Binding a Shewanella antitoxin domain with a nanobody

The site poses a problem of mixed chemistry: its largely helical surface sets phenylalanines and leucines among an arginine, a glutamate and asparagines, so a binder has to cover hydrophobic side chains without stranding polar ones. The target is an antitoxin Xre/MbcA/ParS toxin-binding domain-containing protein from Shewanella. All structures and binding effects here are computed predictions, and none is an experimental finding.

Target sequence: MTKFYGDTIRLSFHKSHLFLVVITILRTFLKWRQLIMVTEAPSASELFRRACDIYDGDLVLAEQLFNSNIPALGNRKPNELLSSPDGRRLLDDLLLKIEYGEFS

Starting nanobody sequence: DVQLQESGGGSVQAGGSLTLSCTASGLVKNIIAMGWYRQAPGKERELIATILYPGSILYKDSVQGRFIITRDNTGDNTKSTVTLQMNRLKPEDTAVYYCNTEAVTRKEPTWGQGTRVTVSS

Predicted complex (target, then binder):
């Protein structure tokens, strides 16, 4: 019995076990790689550049944002978050939300 | 276009001090970060100190309190100079130090030619 390209699971019980083991290993490896990528925070200059891009290259407006107390950041300034990776990840999330219009 | 000119560096005994200087010329109004990276043999280049527009200063933890970065822009906006004062130098500070600038555009950073710093025990 021949199967079409998209259904490799039905090829063999022995091949199915090897295929499932490989898929499990690949899923674990990909999850591990994604976890590593998530723990890498953008640099402070990358975050400031993104703020500048949000304001169409206006450095003064980006600076004003970074020196403003932001309620979504627990009333902290973005400048206060630049020294730690967790702070930079939090600021990255804020900037994405601002860029896509989720804050008024 | 930005061009970088580095000066300073050299050899010093542990506990000593050195000063590095970097002057950017050209389109300096677009610079959003200016500072220093270093690279020891066999290691990746690492950020040491940077000044962000409009004045935020970041240091690598191991140099904070020992290194001081300052920035001086001349009044005609054609040059920007940063200075790295390195105090209480340790043998582990031995590396090639690179001046680095980043512009508001997404282009690659501009790098200086590198300045050797050697700290002997």
């Amino acid at each position: 019995m021949t199967k079409f390209y998209g259904d490799t699971i039905r090829l063999s019980f022995h091949k199915s076990h090897l295929f499932l083991v490989v898929i499990t290993i690949l899923r674990t490896f990909l999850k591990w790689r994604q976890l590593i990528m998530v723990t890498e925070a953008p640099s402070a200059s990358e975050l400031f550049r993104r703020a500048c891009d949000i304001y169409d290259g206006d450095l003064v407006l980006a600076e004003q944002l970074f020196n403003s107390n932001i309620p979504a950041l627990g009333n902290r300034k973005p400048n206060e978050l630049l020294s730690s990776p967790d702070g930079r990840r939090l600021l990255d999330d804020l900037l994405l939300k601002i860029e896509y219009g989720e804050f008024s | 276009d930005v061009q970088l000119q580095e000066s300073g560096g050299g050899s010093v005994q542990a506990g000593g001090s050195l000063t590095l200087s970097c002057t950017a010329s050209g389109l300096v109004k677009n610079i959003i970060a200016m500072g220093w990276y270093r690279q020891a043999p066999g290691k990746e280049r690492e950020l040491i100190a940077t000044i962000l527009y409009p004045g935020s200063i970041l240091y690598k933890d191991s140099v904070q309190g020992r290194f001081i970065i300052t920035r001086d822009n001349t009044g005609d906006n054609t040059k920007s100079t940063v200075t790295l004062q390195m105090n209480r130098l340790k043998p582990e500070d031995t590396a090639v130090y690179y001046c680095n600038t980043e512009a508001v555009t997404r282009k690659e950073p501009t790098w200086g030619q590198g300045t050797r710093v050697t700290v002997s025990s």

Numbering runs sequentially along each chain, not by an antibody scheme. At the start, the binder's Ile32, in CDR1, rests on target Phe48 and Arg49. CDR2 reaches from target Ala44 to Glu63, Asn79 and Leu82, while CDR3 engages target Ser45, Arg49, Cys52 and Leu59. Every mutation is in the binder, and each design is built on and compared with the best so far, the incumbent.

Binding after Tyr53Glu and Pro54Phe is predicted to be weaker. In the incumbent, CDR2's Tyr53 lies against target Phe48, Leu59 and Glu63, and Pro54 also meets Glu63. The new design cannot be placed reliably. Trading a ring for a carboxylate beside Glu63 is a plausible cause, though the bulk of Phe54 may contribute.

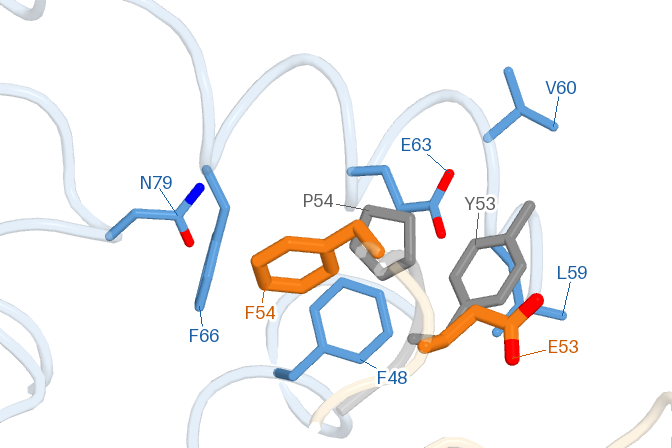
Tyr53Glu and Pro54Phe near target Phe48, Leu59, Glu63 and Phe66, with old side chains gray, new ones orange and target residues blue. In every panel, a dashed line is a polar contact in that particular model; the discussion ignores those that don't recur across predictions.

Should the binder carry Leu58Pro and Val104Ile, its predicted affinity will hold about steady. Pro58, in CDR2, keeps the contact with target Leu82 and adds Ala44. In CDR3, Ile104 keeps target Cys52 but leaves Leu59, and both it and Arg106 gain backbone hydrogen bonds to target Arg49. Gains and losses may cancel, and the incumbent stays.

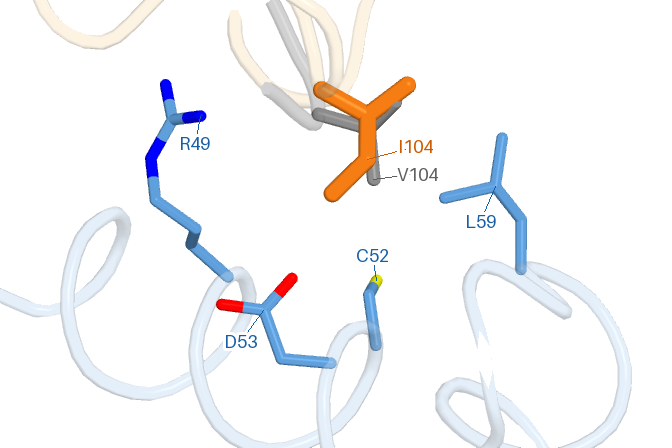
Val104Ile beside target Arg49, Cys52 and Leu59.

As far as predicted binding goes, Leu52Ser with Ser56Asp is detrimental. The incumbent's Leu52, in CDR2, covers target Ala44 and Ser45, and Ser56 hydrogen bonds to target Asn79. No dependable binding mode emerges. Serine would cover less surface and aspartate is costly to shield from water, so either could be responsible.

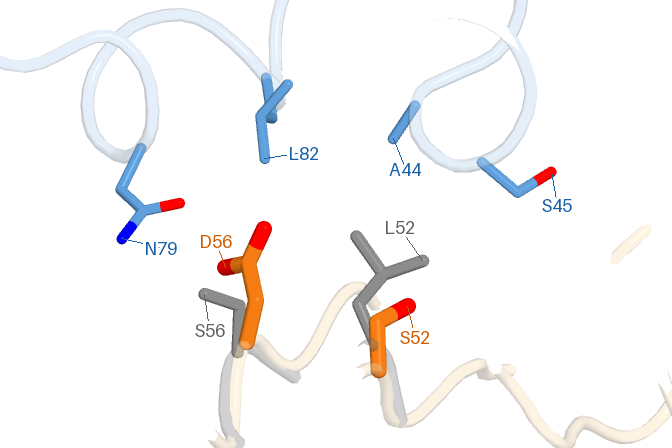
Leu52Ser and Ser56Asp near target Ala44, Ser45 and Asn79, with the variant laid onto the earlier design's pose.

Versus the incumbent, the Leu52Trp and Arg106His design is probably the weaker binder, and its placement is uncertain. Arg106 only grazes target Arg49, so suspicion falls on the indole, which may be too large for leucine's place against target Ala44 and Ser45.

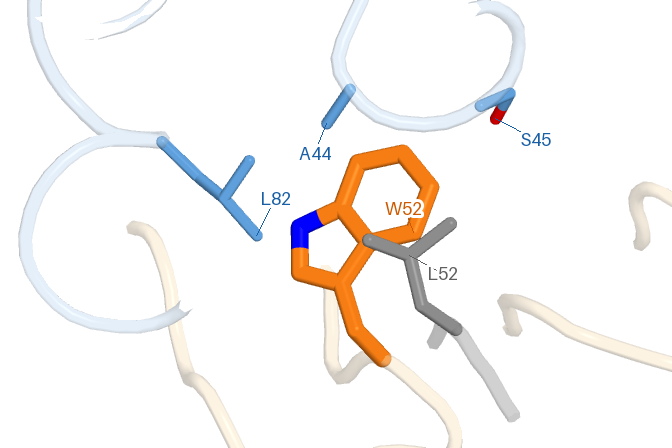
Leu52Trp beside target Ala44, Ser45 and Leu82.

After Pro54Asp and Ser56Gly, the modelled affinity is lower, with no trustworthy complex to inspect. Aspartate would put negative charge where proline meets target Glu63, and glycine removes the hydroxyl near target Asn79 while loosening the loop. The two effects cannot be separated.

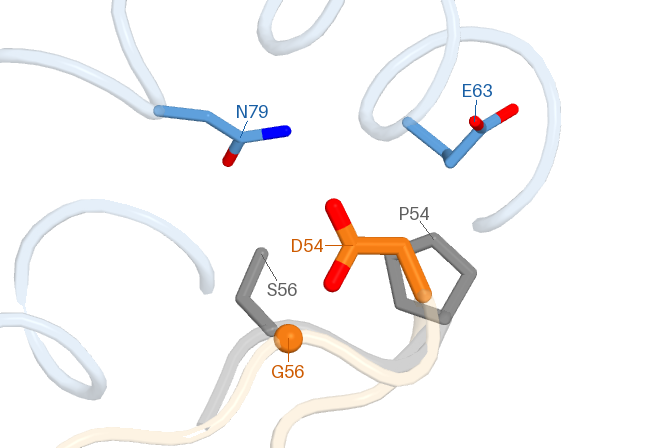
Pro54Asp and Ser56Gly near target Glu63 and Asn79, with the variant laid onto the earlier design's pose.

The next design has Ala103Leu and Lys107Arg in CDR3 and is predicted to bind far more strongly than the incumbent. Leu103 keeps alanine's backbone hydrogen bond to target Arg49, and Arg106 gains one. Lys107 has no steady contact, whereas Arg107 sits near Arg49, a pairing of like charges. These contacts hardly explain so large a gain; perhaps the loop is better shaped. Both mutations are carried forward.

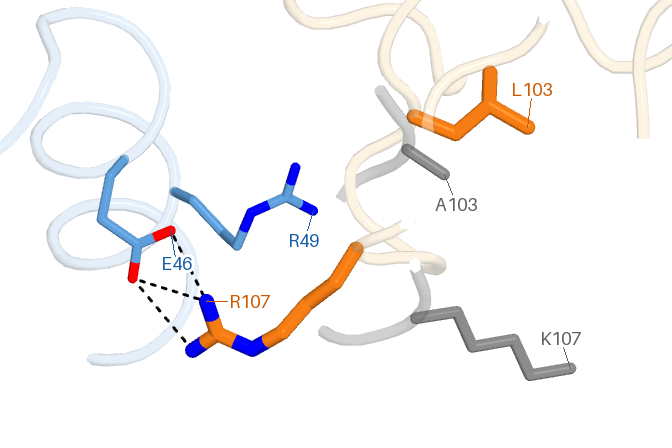
Ala103Leu and Lys107Arg near target Glu46 and Arg49.

Binding after Ser56Ala is predicted to be stronger. The serine's hydrogen bond to target Asn79 gives way to packing by a methyl group, and Pro54 now rests on Asn79 too. A close fit seems worth more here than that bond, which has to compete with water. This design becomes the incumbent.

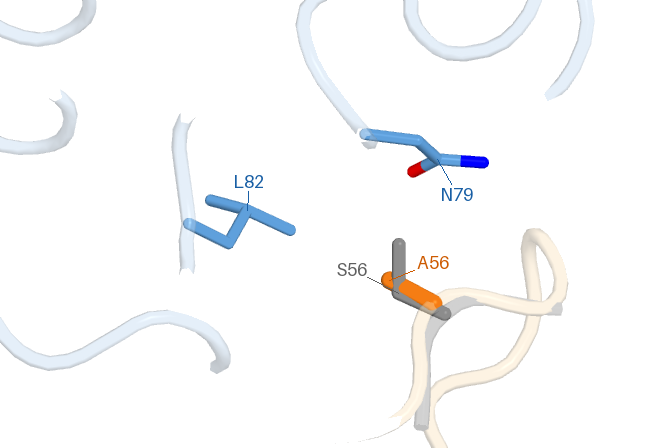
Ser56Ala beside target Asn79 and Leu82.

Should the binder carry Leu52Met and Leu58Ile, its affinity is expected to fall. Met52 keeps target Ala44 but loses Ser45, and Ile58 keeps target Leu82 but loses Ser83, which the incumbent's Leu58 now reaches. Binder Ile32 picks up Ser45, but Val104 loses the backbone hydrogen bond it now makes to target Arg49. Both replacements are hydrophobic, which suggests that shape matters.

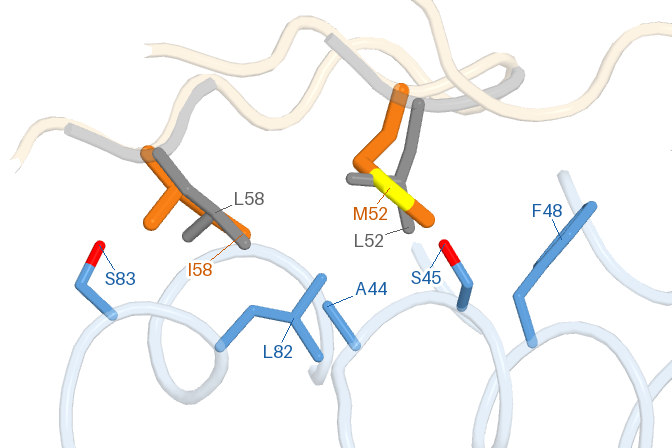
Leu52Met and Leu58Ile near target Ala44, Ser45, Leu82 and Ser83.

For predicted binding, Tyr53Phe is severely detrimental. Tyrosine nestles against target Phe48, Leu59 and Glu63, while phenylalanine merely brushes Glu63. Binder Pro54 also loses its packing on target Asn79, and Val104 its bond to target Arg49. Only a hydroxyl is removed, so that group probably helps seat the ring at this partly polar spot, although no specific hydrogen bond is identified.

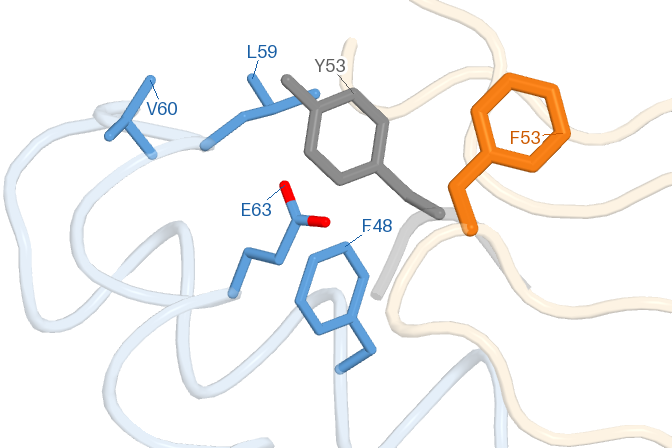
Tyr53Phe among target Phe48, Leu59, Val60 and Glu63.

Versus the incumbent, the Ala33Ile design is probably a much weaker binder. Ala33, in CDR1, scarcely meets target Ser45, yet isoleucine leaves no convincing complex. A branched side chain may crowd the target or the binder's own loops, so light contact need not mean spare room.

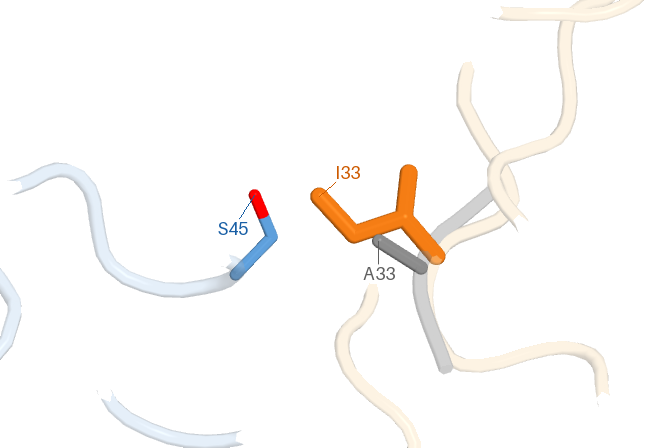
Ala33Ile beside target Ser45.

After Ala56Gly and Arg107Pro, the computed affinity is much lower. Without the methyl, position 56 only skims target Asn79 and Leu82. Pro107 removes the like charge near target Arg49 but makes little contact, and Val104 loses its bond to that arginine. Lost packing, a distorted CDR3 or both could account for the drop.

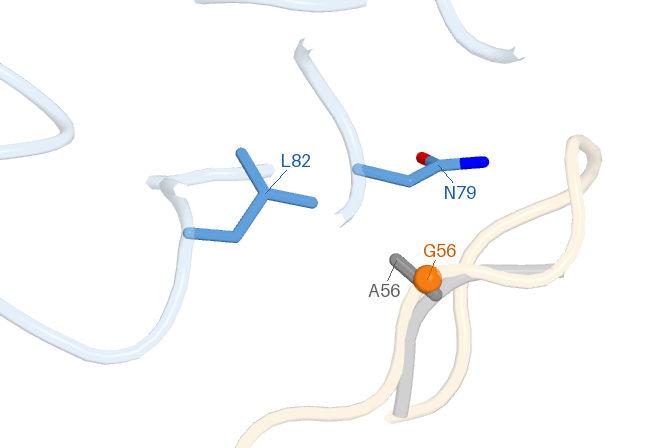
Ala56Gly beside target Asn79 and Leu82.

A design with Asn30Leu and Pro54Ser is predicted to bind more strongly than the incumbent. Position 30, in CDR1, stays at the fringe of target Leu59. The incumbent's Pro54 contacts target Phe48, Glu63, Phe66 and Asn79, with backbone hydrogen bonds to Asn67 and Asn79. Ser54 keeps those bonds and both phenylalanines, and trades packing on Glu63 and Asn79 for another hydrogen bond to Asn79. A small, neutral hydroxyl plausibly suits that amide, though Leu30 may share the credit. Both mutations are retained.

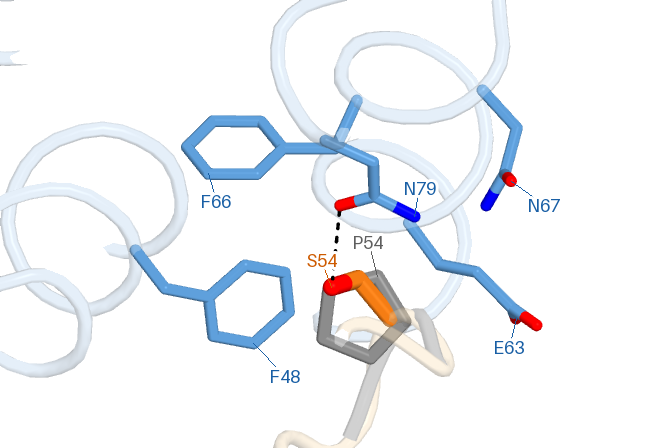
Pro54Ser among target Phe48, Glu63, Phe66, Asn67 and Asn79.

Binding after Gly55Ser and Val104Thr is predicted to be about the same. Position 55, in CDR2, remains marginal to target Asn79. Thr104, similar in shape to valine, loses target Cys52 but keeps Leu59 and the bond to Arg49, which needs no particular side chain. The incumbent is unchanged.

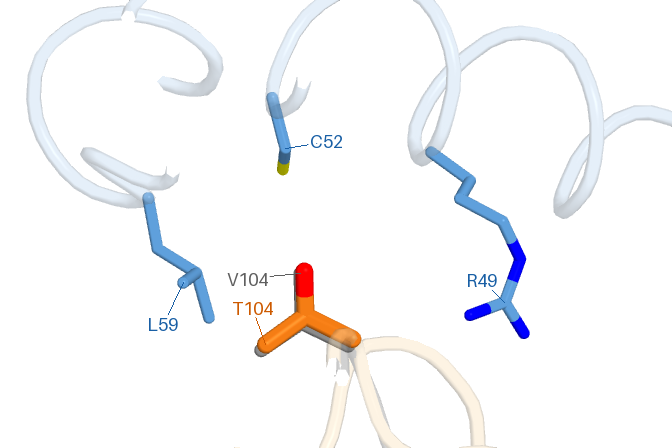
Val104Thr beside target Arg49, Cys52 and Leu59.

Should the binder carry Ala56Ser and Glu102Tyr, its predicted affinity will fall sharply, and the binding mode becomes unclear. Glu102, in CDR3, hydrogen bonds to target Ser45 and forms a salt bridge with Arg49, which tyrosine cannot do. Reverting position 56 probably costs something, but earlier designs dock well with serine there, so losing the carboxylate is likely the greater harm.

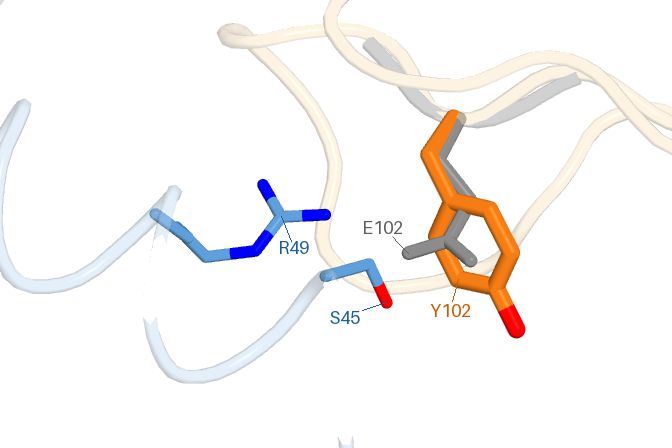
Glu102Tyr near target Ser45 and Arg49, with the variant laid onto the earlier design's pose.

As far as modelled binding goes, Ile32Trp with Tyr53His is strongly detrimental, yielding no reliable placement. The incumbent's Ile32 and Tyr53 both lie on target Phe48 and Leu59. Tryptophan may overfill this shared patch, and histidine lacks tyrosine's reach and hydroxyl.

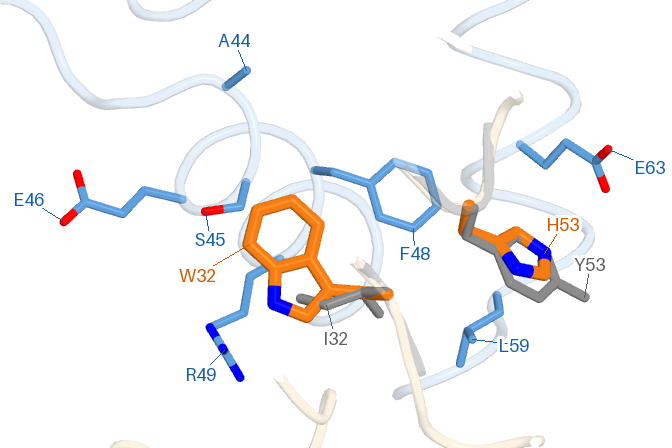
Ile32Trp and Tyr53His near target Phe48, Arg49, Leu59 and Glu63, with the variant laid onto the earlier design's pose.

Versus the incumbent, the Ile32Leu and Tyr53Arg design is probably the weaker binder. Arg53 still lies along target Phe48 and Leu59 and forms a salt bridge with Glu63, and Leu58 gains target Ala44. Leu32, however, keeps only target Phe48 and Arg49, losing Leu59. The new ion pair apparently cannot offset the altered packing at one or both positions.

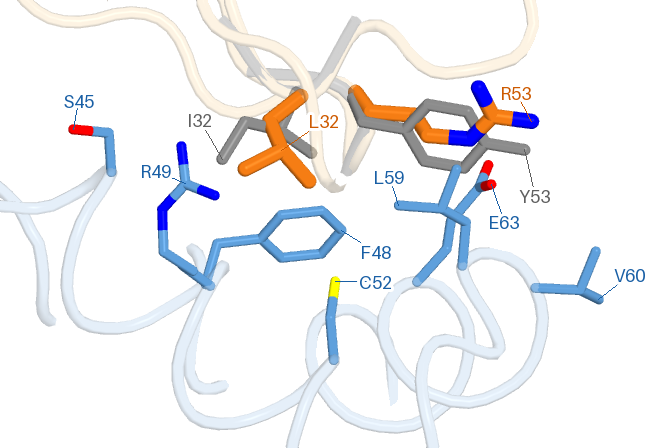
Ile32Leu and Tyr53Arg among target Phe48, Arg49, Leu59 and Glu63.

After Ala56Val and Arg107Pro, the predicted affinity is much lower. Val56 still meets target Asn79, but Ser54 shifts from target Phe48 and Phe66 toward Glu63, and Ile32 loses target Leu59. Pro107 again has little contact with target Arg49. Proline is common to this large loss and the one with Gly56, making it a suspect, though valine may also displace CDR2.

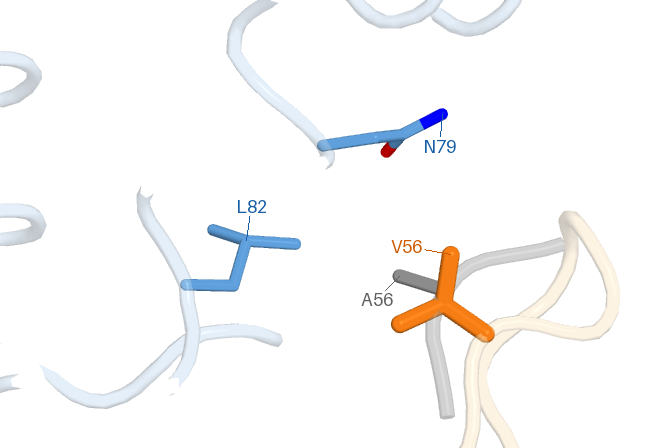
Ala56Val beside target Asn79 and Leu82.

With Leu58Gln and Thr105Asp, the binder is expected to bind about as strongly as the incumbent. Gln58 keeps target Leu82 and exchanges Ser83 for Ala44, suggesting that this spot accepts a polar side chain. Asp105, in CDR3, stays as peripheral to target Arg49 as threonine and forms no salt bridge. Neither mutation is adopted.

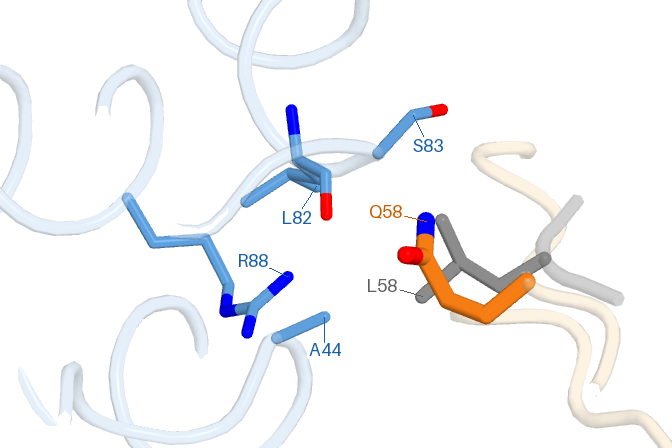
Leu58Gln near target Ala44, Leu82 and Ser83.

The best design overall carries Asn30Leu, Pro54Ser, Ser56Ala, Ala103Leu and Lys107Arg. It is predicted to bind far more strongly than the starting nanobody, and its interface is modelled with confidence.

Final nanobody sequence: DVQLQESGGGSVQAGGSLTLSCTASGLVKLIIAMGWYRQAPGKERELIATILYSGAILYKDSVQGRFIITRDNTGDNTKSTVTLQMNRLKPEDTAVYYCNTELVTRREPTWGQGTRVTVSS

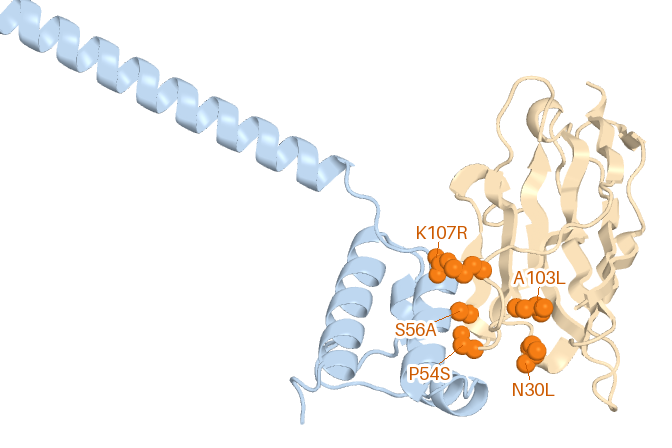
The whole final complex, with the target pale blue, the binder pale orange and side chains that differ from the start as orange spheres.

The predictions favor a binder that covers target Phe48 and Leu59 with Ile32 and Tyr53, hydroxyl included, and covers target Ala44 and Ser45 with Leu52. Near target Asn79 they prefer small, neutral side chains, serine at 54 and alanine at 56. Around target Arg49 they favor the Glu102 carboxylate, backbone hydrogen bonds from positions 103, 104 and 106, and Leu103 paired with Arg107. Positions 55, 58, 104 and 105 appear more forgiving.

The clearest things to avoid, by these predictions, are a bulkier residue at 33 and loss of the hydroxyl at 53. On evidence from paired mutations, they also disfavor acids at 53, 54 or 56, tryptophan at 32 or 52, loss of the charge at 102, and proline at 107.